The target is a transcriptional regulator with an XRE-family helix-turn-helix domain, from Nocardioidaceae: MSGGSLLAYARHAAGLTQDALARLAGTSQPTLSAYERGTKSPSLAVAERIIEAAGHRLEVVPNLEFVEVPGQHGLHPFWLANQLWRLDPERAFSTVLLPGPDHHWPAPRRPYYLRDRTDRARAYELILREGSPRDLLDHIDGALLVDIWRELDLPDPIRRAWQPLIHKTLPTRRRPRATGAGSERPPGALIRLRPSERARHLRLGKDEHEDRPSS

The starting design is a minibinder of 64 residues: MYKVTYDKKTNTLTIEFANGVKFDLTFIGYEVQVIDELPDRVIVYLVDLDNPSDYNPLYILLED

This is the structural model for those sequences.
């Protein structure tokens, strides 16, 4: 049912007819039409093949919920998520056009280069204060948010509202890990270097089975 | 008090302390996306070449 809507969306976004997309995907127009109407259901592999032929791809995203938190005296409301999420690297470290110091989204915007830590902090502050759920989802990565959190200058109501999510993802011996929680951040690797140590060359690999082709 | 250089050809990050001591870190199976230099640490954001939609921070604490 929703699968047919995804196929139709991808097809229209690509500017393709059902016949053209069916040919590109190695299926027939009647089959694609049945999928789009929901009278037949493709396998996941078939759906993925059709969507890729239309220049799109399938992704799995967290089932996030947002609540609007009423502002305190003199502050407007802001949005709070129920869990943190991850962006792919291209979005997490992209360039975003956001309003400048005035808080109006239609106002003139400037680029924020999320690869630059200072810009990332300023963009994150603005999005947490002013952003809709879509703005949050599109631009804030959960791991980067946790990492930069202490460098953000945020109004106290916003900091207090988000702090439990930030605290939950930090490694701590005092906080029990919730089983079945859907949004645990993987722990980052940690290395300690000291100038009193001898110079070293460390090889850091994801696979220690040493099946390295030499040629 | 430290210098960081990154050589993309060898995928090697070099951290040199003020006293001249160097540490080379070569990453295998990962690509370096971003390097954040802080007063007391370097943070390297690594993308898994087998799963490029995911990335993981590596925290390199610079201790005395």

The site has two parts. Target strands L190 to L193 and R200 to G205 pair with the binder's sixth and third strands, respectively. A largely helical surface, including target P89, F93, R117, R120, L144 and D147, meets side chains of the binder's sheet. All structures and binding effects described here are computed, not measured.

The verdict on Y to W at position 55 is greatly improved predicted binding. On the binder's sixth strand, Y55 rests against target R86, P89 and D141 and hydrogen bonds to D141. Tryptophan gives up that bond, forms one to the backbone of target L87, and extends to A92, F93 and L144. The larger ring probably covers this nonpolar patch more fully. This variant becomes the working design.

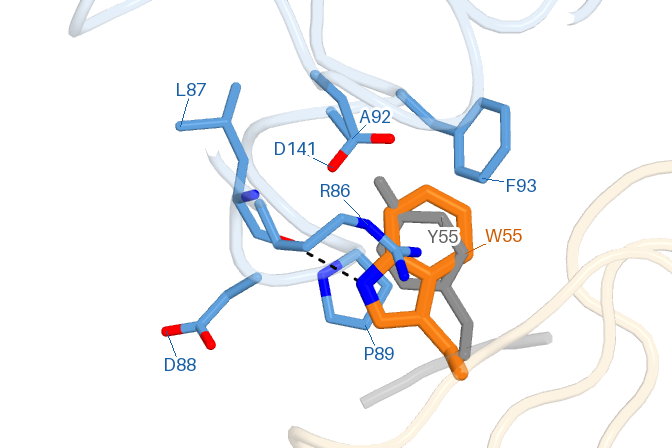
Y to W at position 55, with the old side chain gray, the new one orange, and target residues including L87, P89, A92 and F93 blue. Each close-up shows one of several predicted models, with close polar atoms joined by dashes; the discussion ignores those that don't recur across predictions.

Consider I to E at position 28. It does not change predicted binding. On the third strand, glutamate gains a salt bridge to target R203 and keeps the backbone bond to L204, but loses the one to K206. Binder N56 also loses a hydrogen bond to target R86. The gain and losses may cancel, and I28 stays.

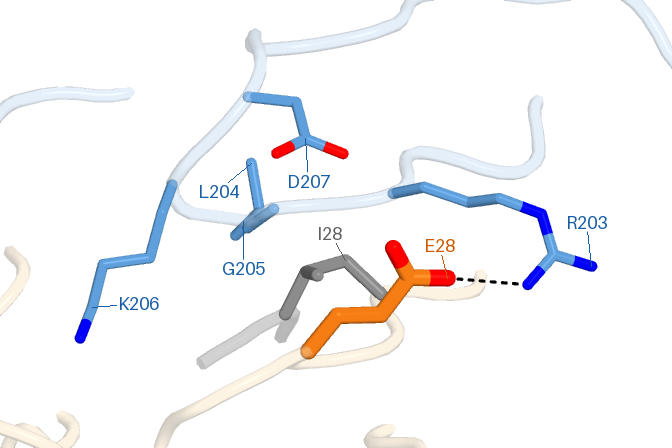
I to E at position 28, beside target R203 through D207.

For this binder, D to T at position 36 is predicted to hinder binding severely. D36, on the fourth strand, forms salt bridges with target R117 and R120. Neutral threonine still touches R117 but forms neither bridge, and the bond from binder N56 to target R86 is again lost. Pairing with the arginines seems to outweigh any repulsion from nearby target D147, so D36 is retained.

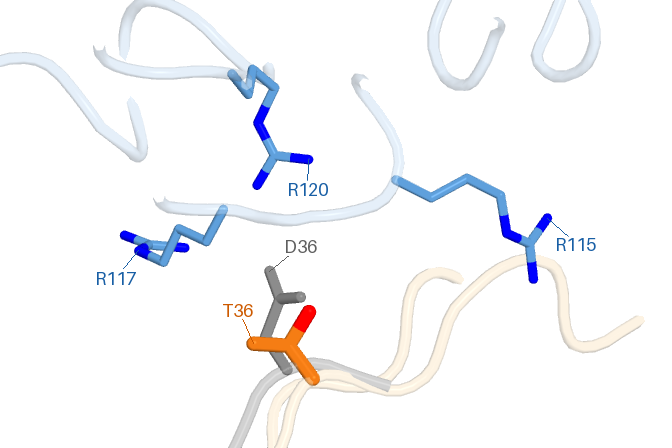
D to T at position 36, with target R115, R117 and R120.

The verdict on F to D at position 23 is unchanged binding in the model. The third-strand phenylalanine lies against target L193, R194, E197 and R200. Aspartate engages only R200, through a salt bridge and a hydrogen bond to its backbone, while neighboring hydrogen bonds rearrange. These polar contacts may compensate for the missing ring. The working design keeps F23.

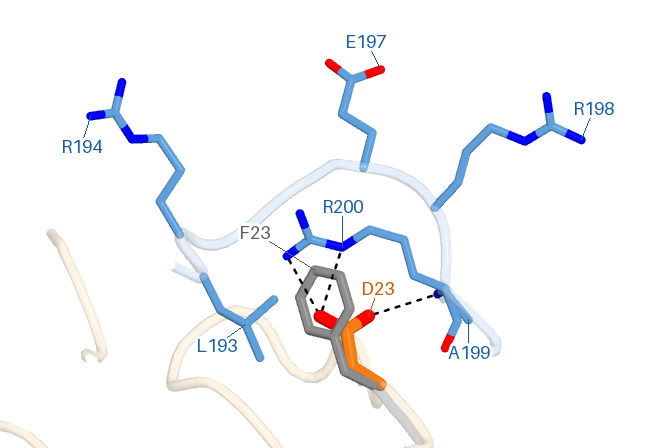
F to D at position 23, with target L193, R194, E197 and R200.

Take L to K at position 61. It leaves computed binding about the same. Lysine loses contact with target L190 but still meets R192, and the backbone bonds to I191 and L193 persist. Strand pairing may matter more here than the side chain does. The substitution is not carried forward.

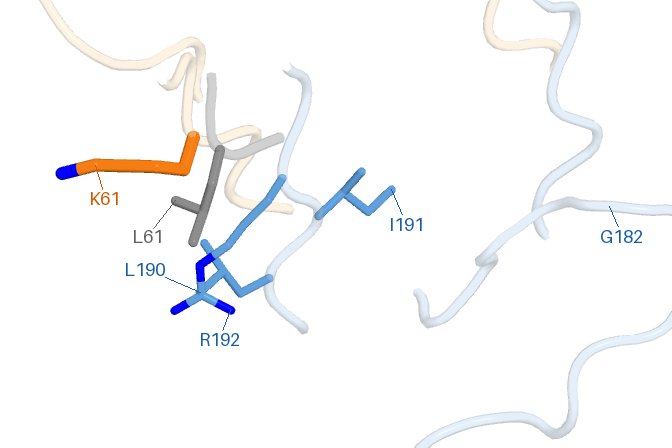
L to K at position 61, beside target L190, I191 and R192.

For this binder, D to E at position 64 is predicted to be binding-neutral. Either acid at the end of the chain touches target P195, and the extra methylene finds no new partner. D64 remains.

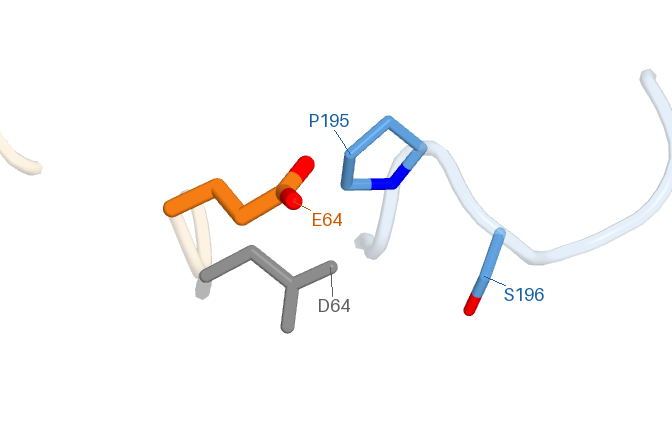
D to E at position 64, near target P195 and S196.

The verdict on E to K at position 31 is improved predicted binding. The fourth-strand glutamate has no lasting contact with the target, and lysine only grazes target E90. So light a contact explains little, but replacing a negative charge with a positive one near an acid plausibly turns repulsion into attraction. K31 joins W55 in the working design.

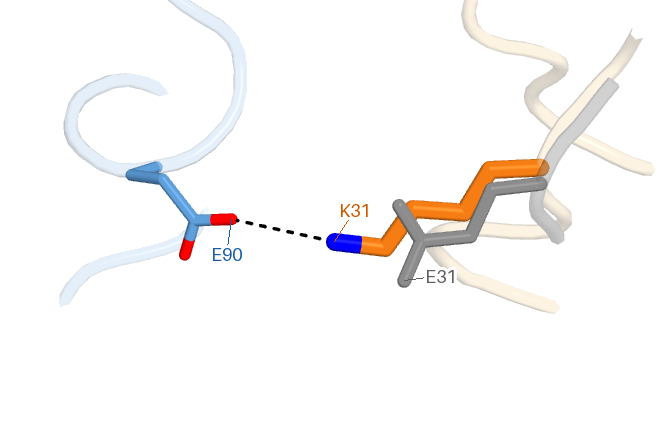
E to K at position 31, with target E90.

Now return to I to E at position 28, this time with K31 present. Again it does not change predicted binding. The salt bridge to target R203 appears and the backbone bond to K206 disappears, suggesting the same even trade as before. The working design retains isoleucine.

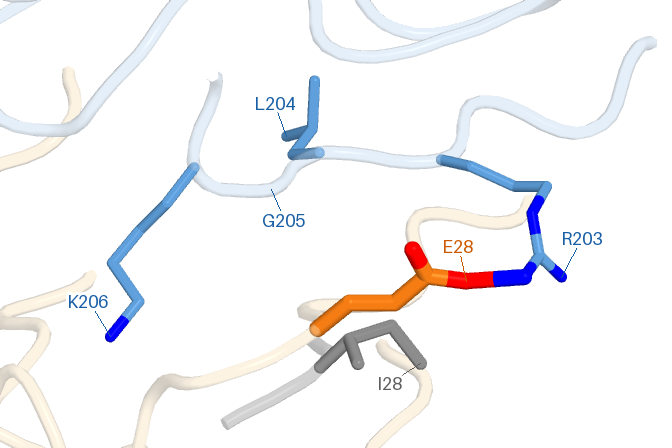
I to E at position 28 in the design carrying K31, beside target R203 through K206.

For this binder, Y to F at position 45 helps predicted binding. On the fifth strand, both rings sit against target F93 and L144, but removing the hydroxyl removes hydrogen bonds to target R117 and D147. The contacts alone do not explain the gain. One possibility is that those bonds fail to repay the cost of stripping water from the hydroxyl. F45 enters the working design.

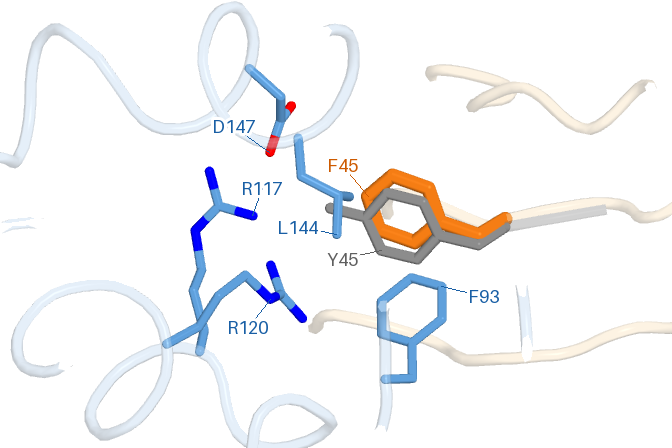
Y to F at position 45, with target F93, R117, L144 and D147.

The verdict on D to E at position 50 is no appreciable change in computed binding. This loop residue forms a salt bridge with target K206 at either length, perhaps because the flexible lysine can adjust. D50 is kept.

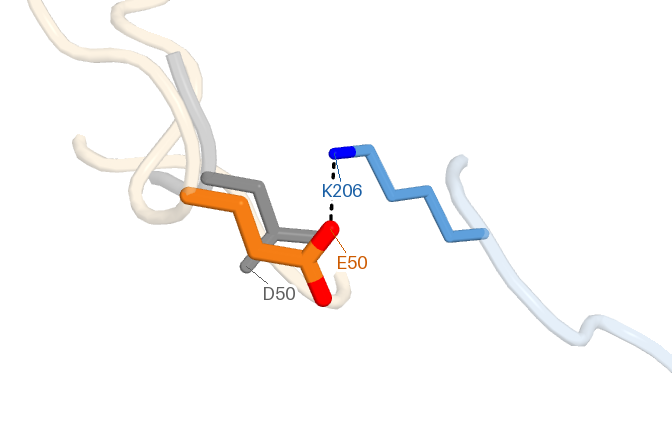
D to E at position 50, with target K206.

Consider L to K at position 58. It makes little difference to modelled binding. Lysine preserves the sixth strand's contacts with target A189 and I191, as its long aliphatic stem allows, and adds a salt bridge to target E208. Elsewhere, binder V21 parts from target A199, and binder I28 loses its backbone bond to target K206. These losses may offset the bridge, and L58 stays.

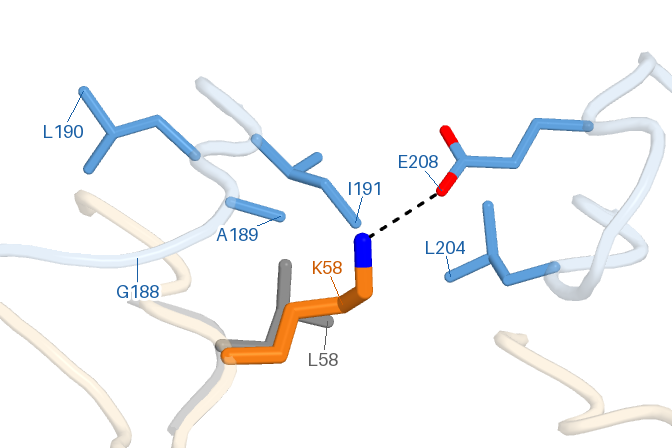
L to K at position 58, with target A189, I191 and E208.

For this binder, T to S at position 5 is expected to be binding-neutral. Neither residue on the first strand engages the target consistently, so the missing methyl group presumably costs the interface nothing. The variant is set aside.

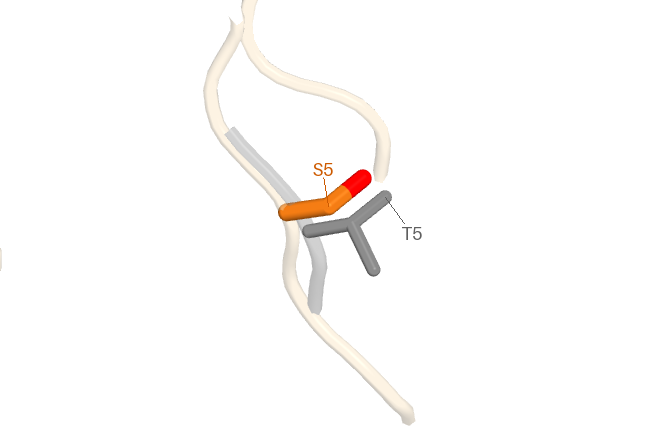
T to S at position 5, with no target residue near enough to show.

The verdict on F to W at position 23 is unchanged predicted binding. Tryptophan keeps contact with target L193 and E197, reaches A199 and L202, and hydrogen bonds to the backbone of R194. However, it leaves target R200, to which binder K22 also loses its backbone bond, while binder V21 shifts from target A199 to P195. Like aspartate, the larger ring appears to exchange contacts without net benefit, so F23 remains.

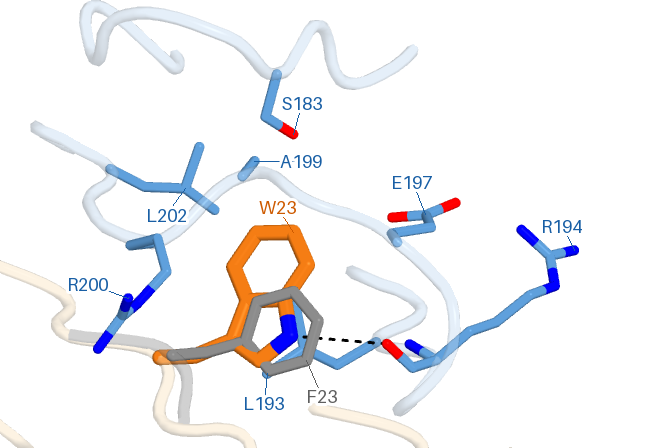
F to W at position 23, among target L193, R194, E197, A199, R200 and L202.

Take I to W at position 43. It is predicted to hurt binding badly. The fifth-strand isoleucine only brushes target R117 and D147. With tryptophan, the complex cannot be modelled reliably, so the new contacts are unknown. The bulky ring may crowd the interface or disturb the binder's own fold, though both are conjecture. I43 is retained.

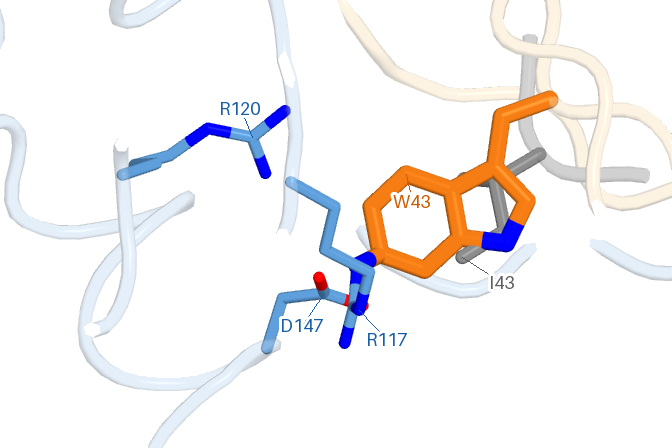
I to W at position 43, with target R117, R120 and D147.

For this binder, K to M at position 22 is neutral for computed binding. The third strand's backbone bond to target R200 gives way to glancing contact with A199 and R200, and binder F17 loses touch with target R194. This end of the strand pairing seems to tolerate some loosening. The working design keeps K22.

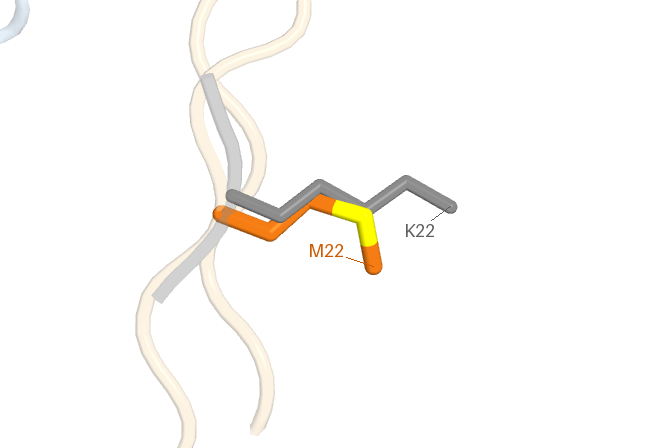
K to M at position 22, with no target residue within drawing range.

The verdict on V to F at position 34 is sharply reduced predicted binding. Both side chains, on the fourth strand, meet target F93 and R115, so a change of partners cannot account for the result. The ring is probably too large for the space that valine occupies. V34 stays.

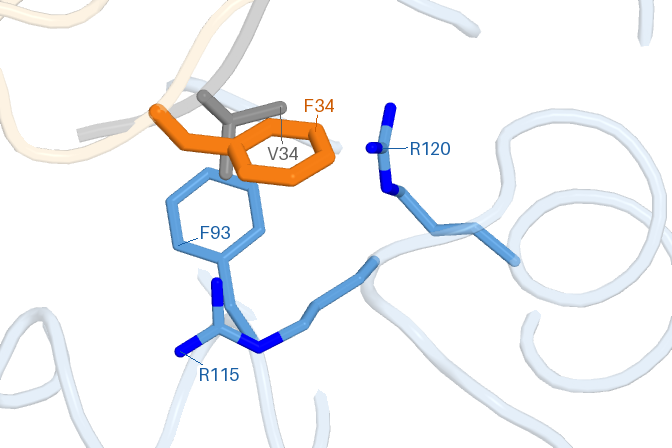
V to F at position 34, with target F93, R115 and R120.

Consider V to I at position 34. It hurts predicted binding, though less than phenylalanine does. The partners are still target F93 and R115. Isoleucine shares valine's branching and nonpolar character but has an extra carbon, so a penalty that grows with size suggests a tight fit. The substitution is not adopted.

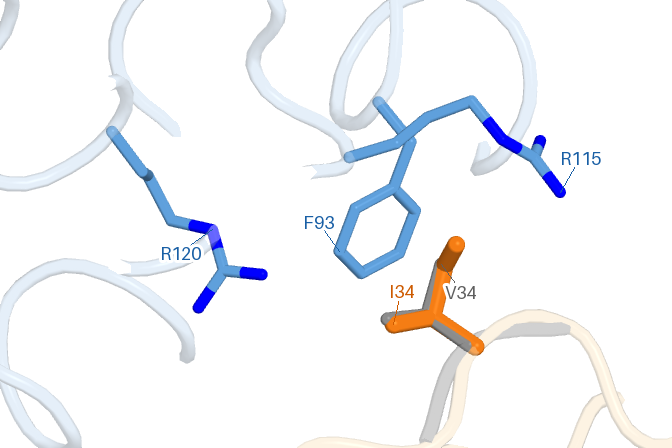
V to I at position 34, beside target F93, R115 and R120.

The best design overall combines Y to W at position 55, E to K at position 31 and Y to F at position 45. Its interface is modelled with confidence, and it is predicted to bind far better than the starting design. Its sequence is: MYKVTYDKKTNTLTIEFANGVKFDLTFIGYKVQVIDELPDRVIVFLVDLDNPSDWNPLYILLED

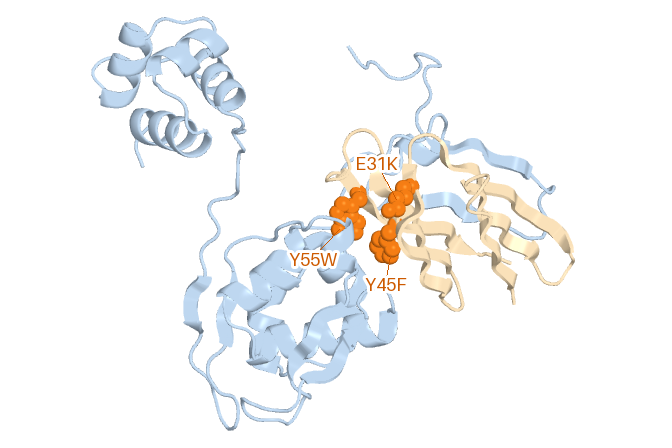
The final complex, with the target pale blue, the binder pale orange, and the substituted side chains K31, F45 and W55 as orange spheres.

Against this target, the predictions favor aromatic side chains on the nonpolar patch around target F93 and L144: tryptophan at binder position 55, and phenylalanine over tyrosine at 45. They also favor complementary charges nearby, with binder D36 facing target R117 and R120, and binder K31 facing target E90, with which it forms a salt bridge in the final model.

The binder's third and sixth strands supply backbone pairing, and the substitutions tested at positions 22, 23, 28, 58 and 61 leave predicted binding about the same, even when they add a salt bridge. The helical surface is more selective. There the predictions favor keeping valine at binder position 34 rather than anything larger, avoiding tryptophan at 43, and preserving the negative charge at 36.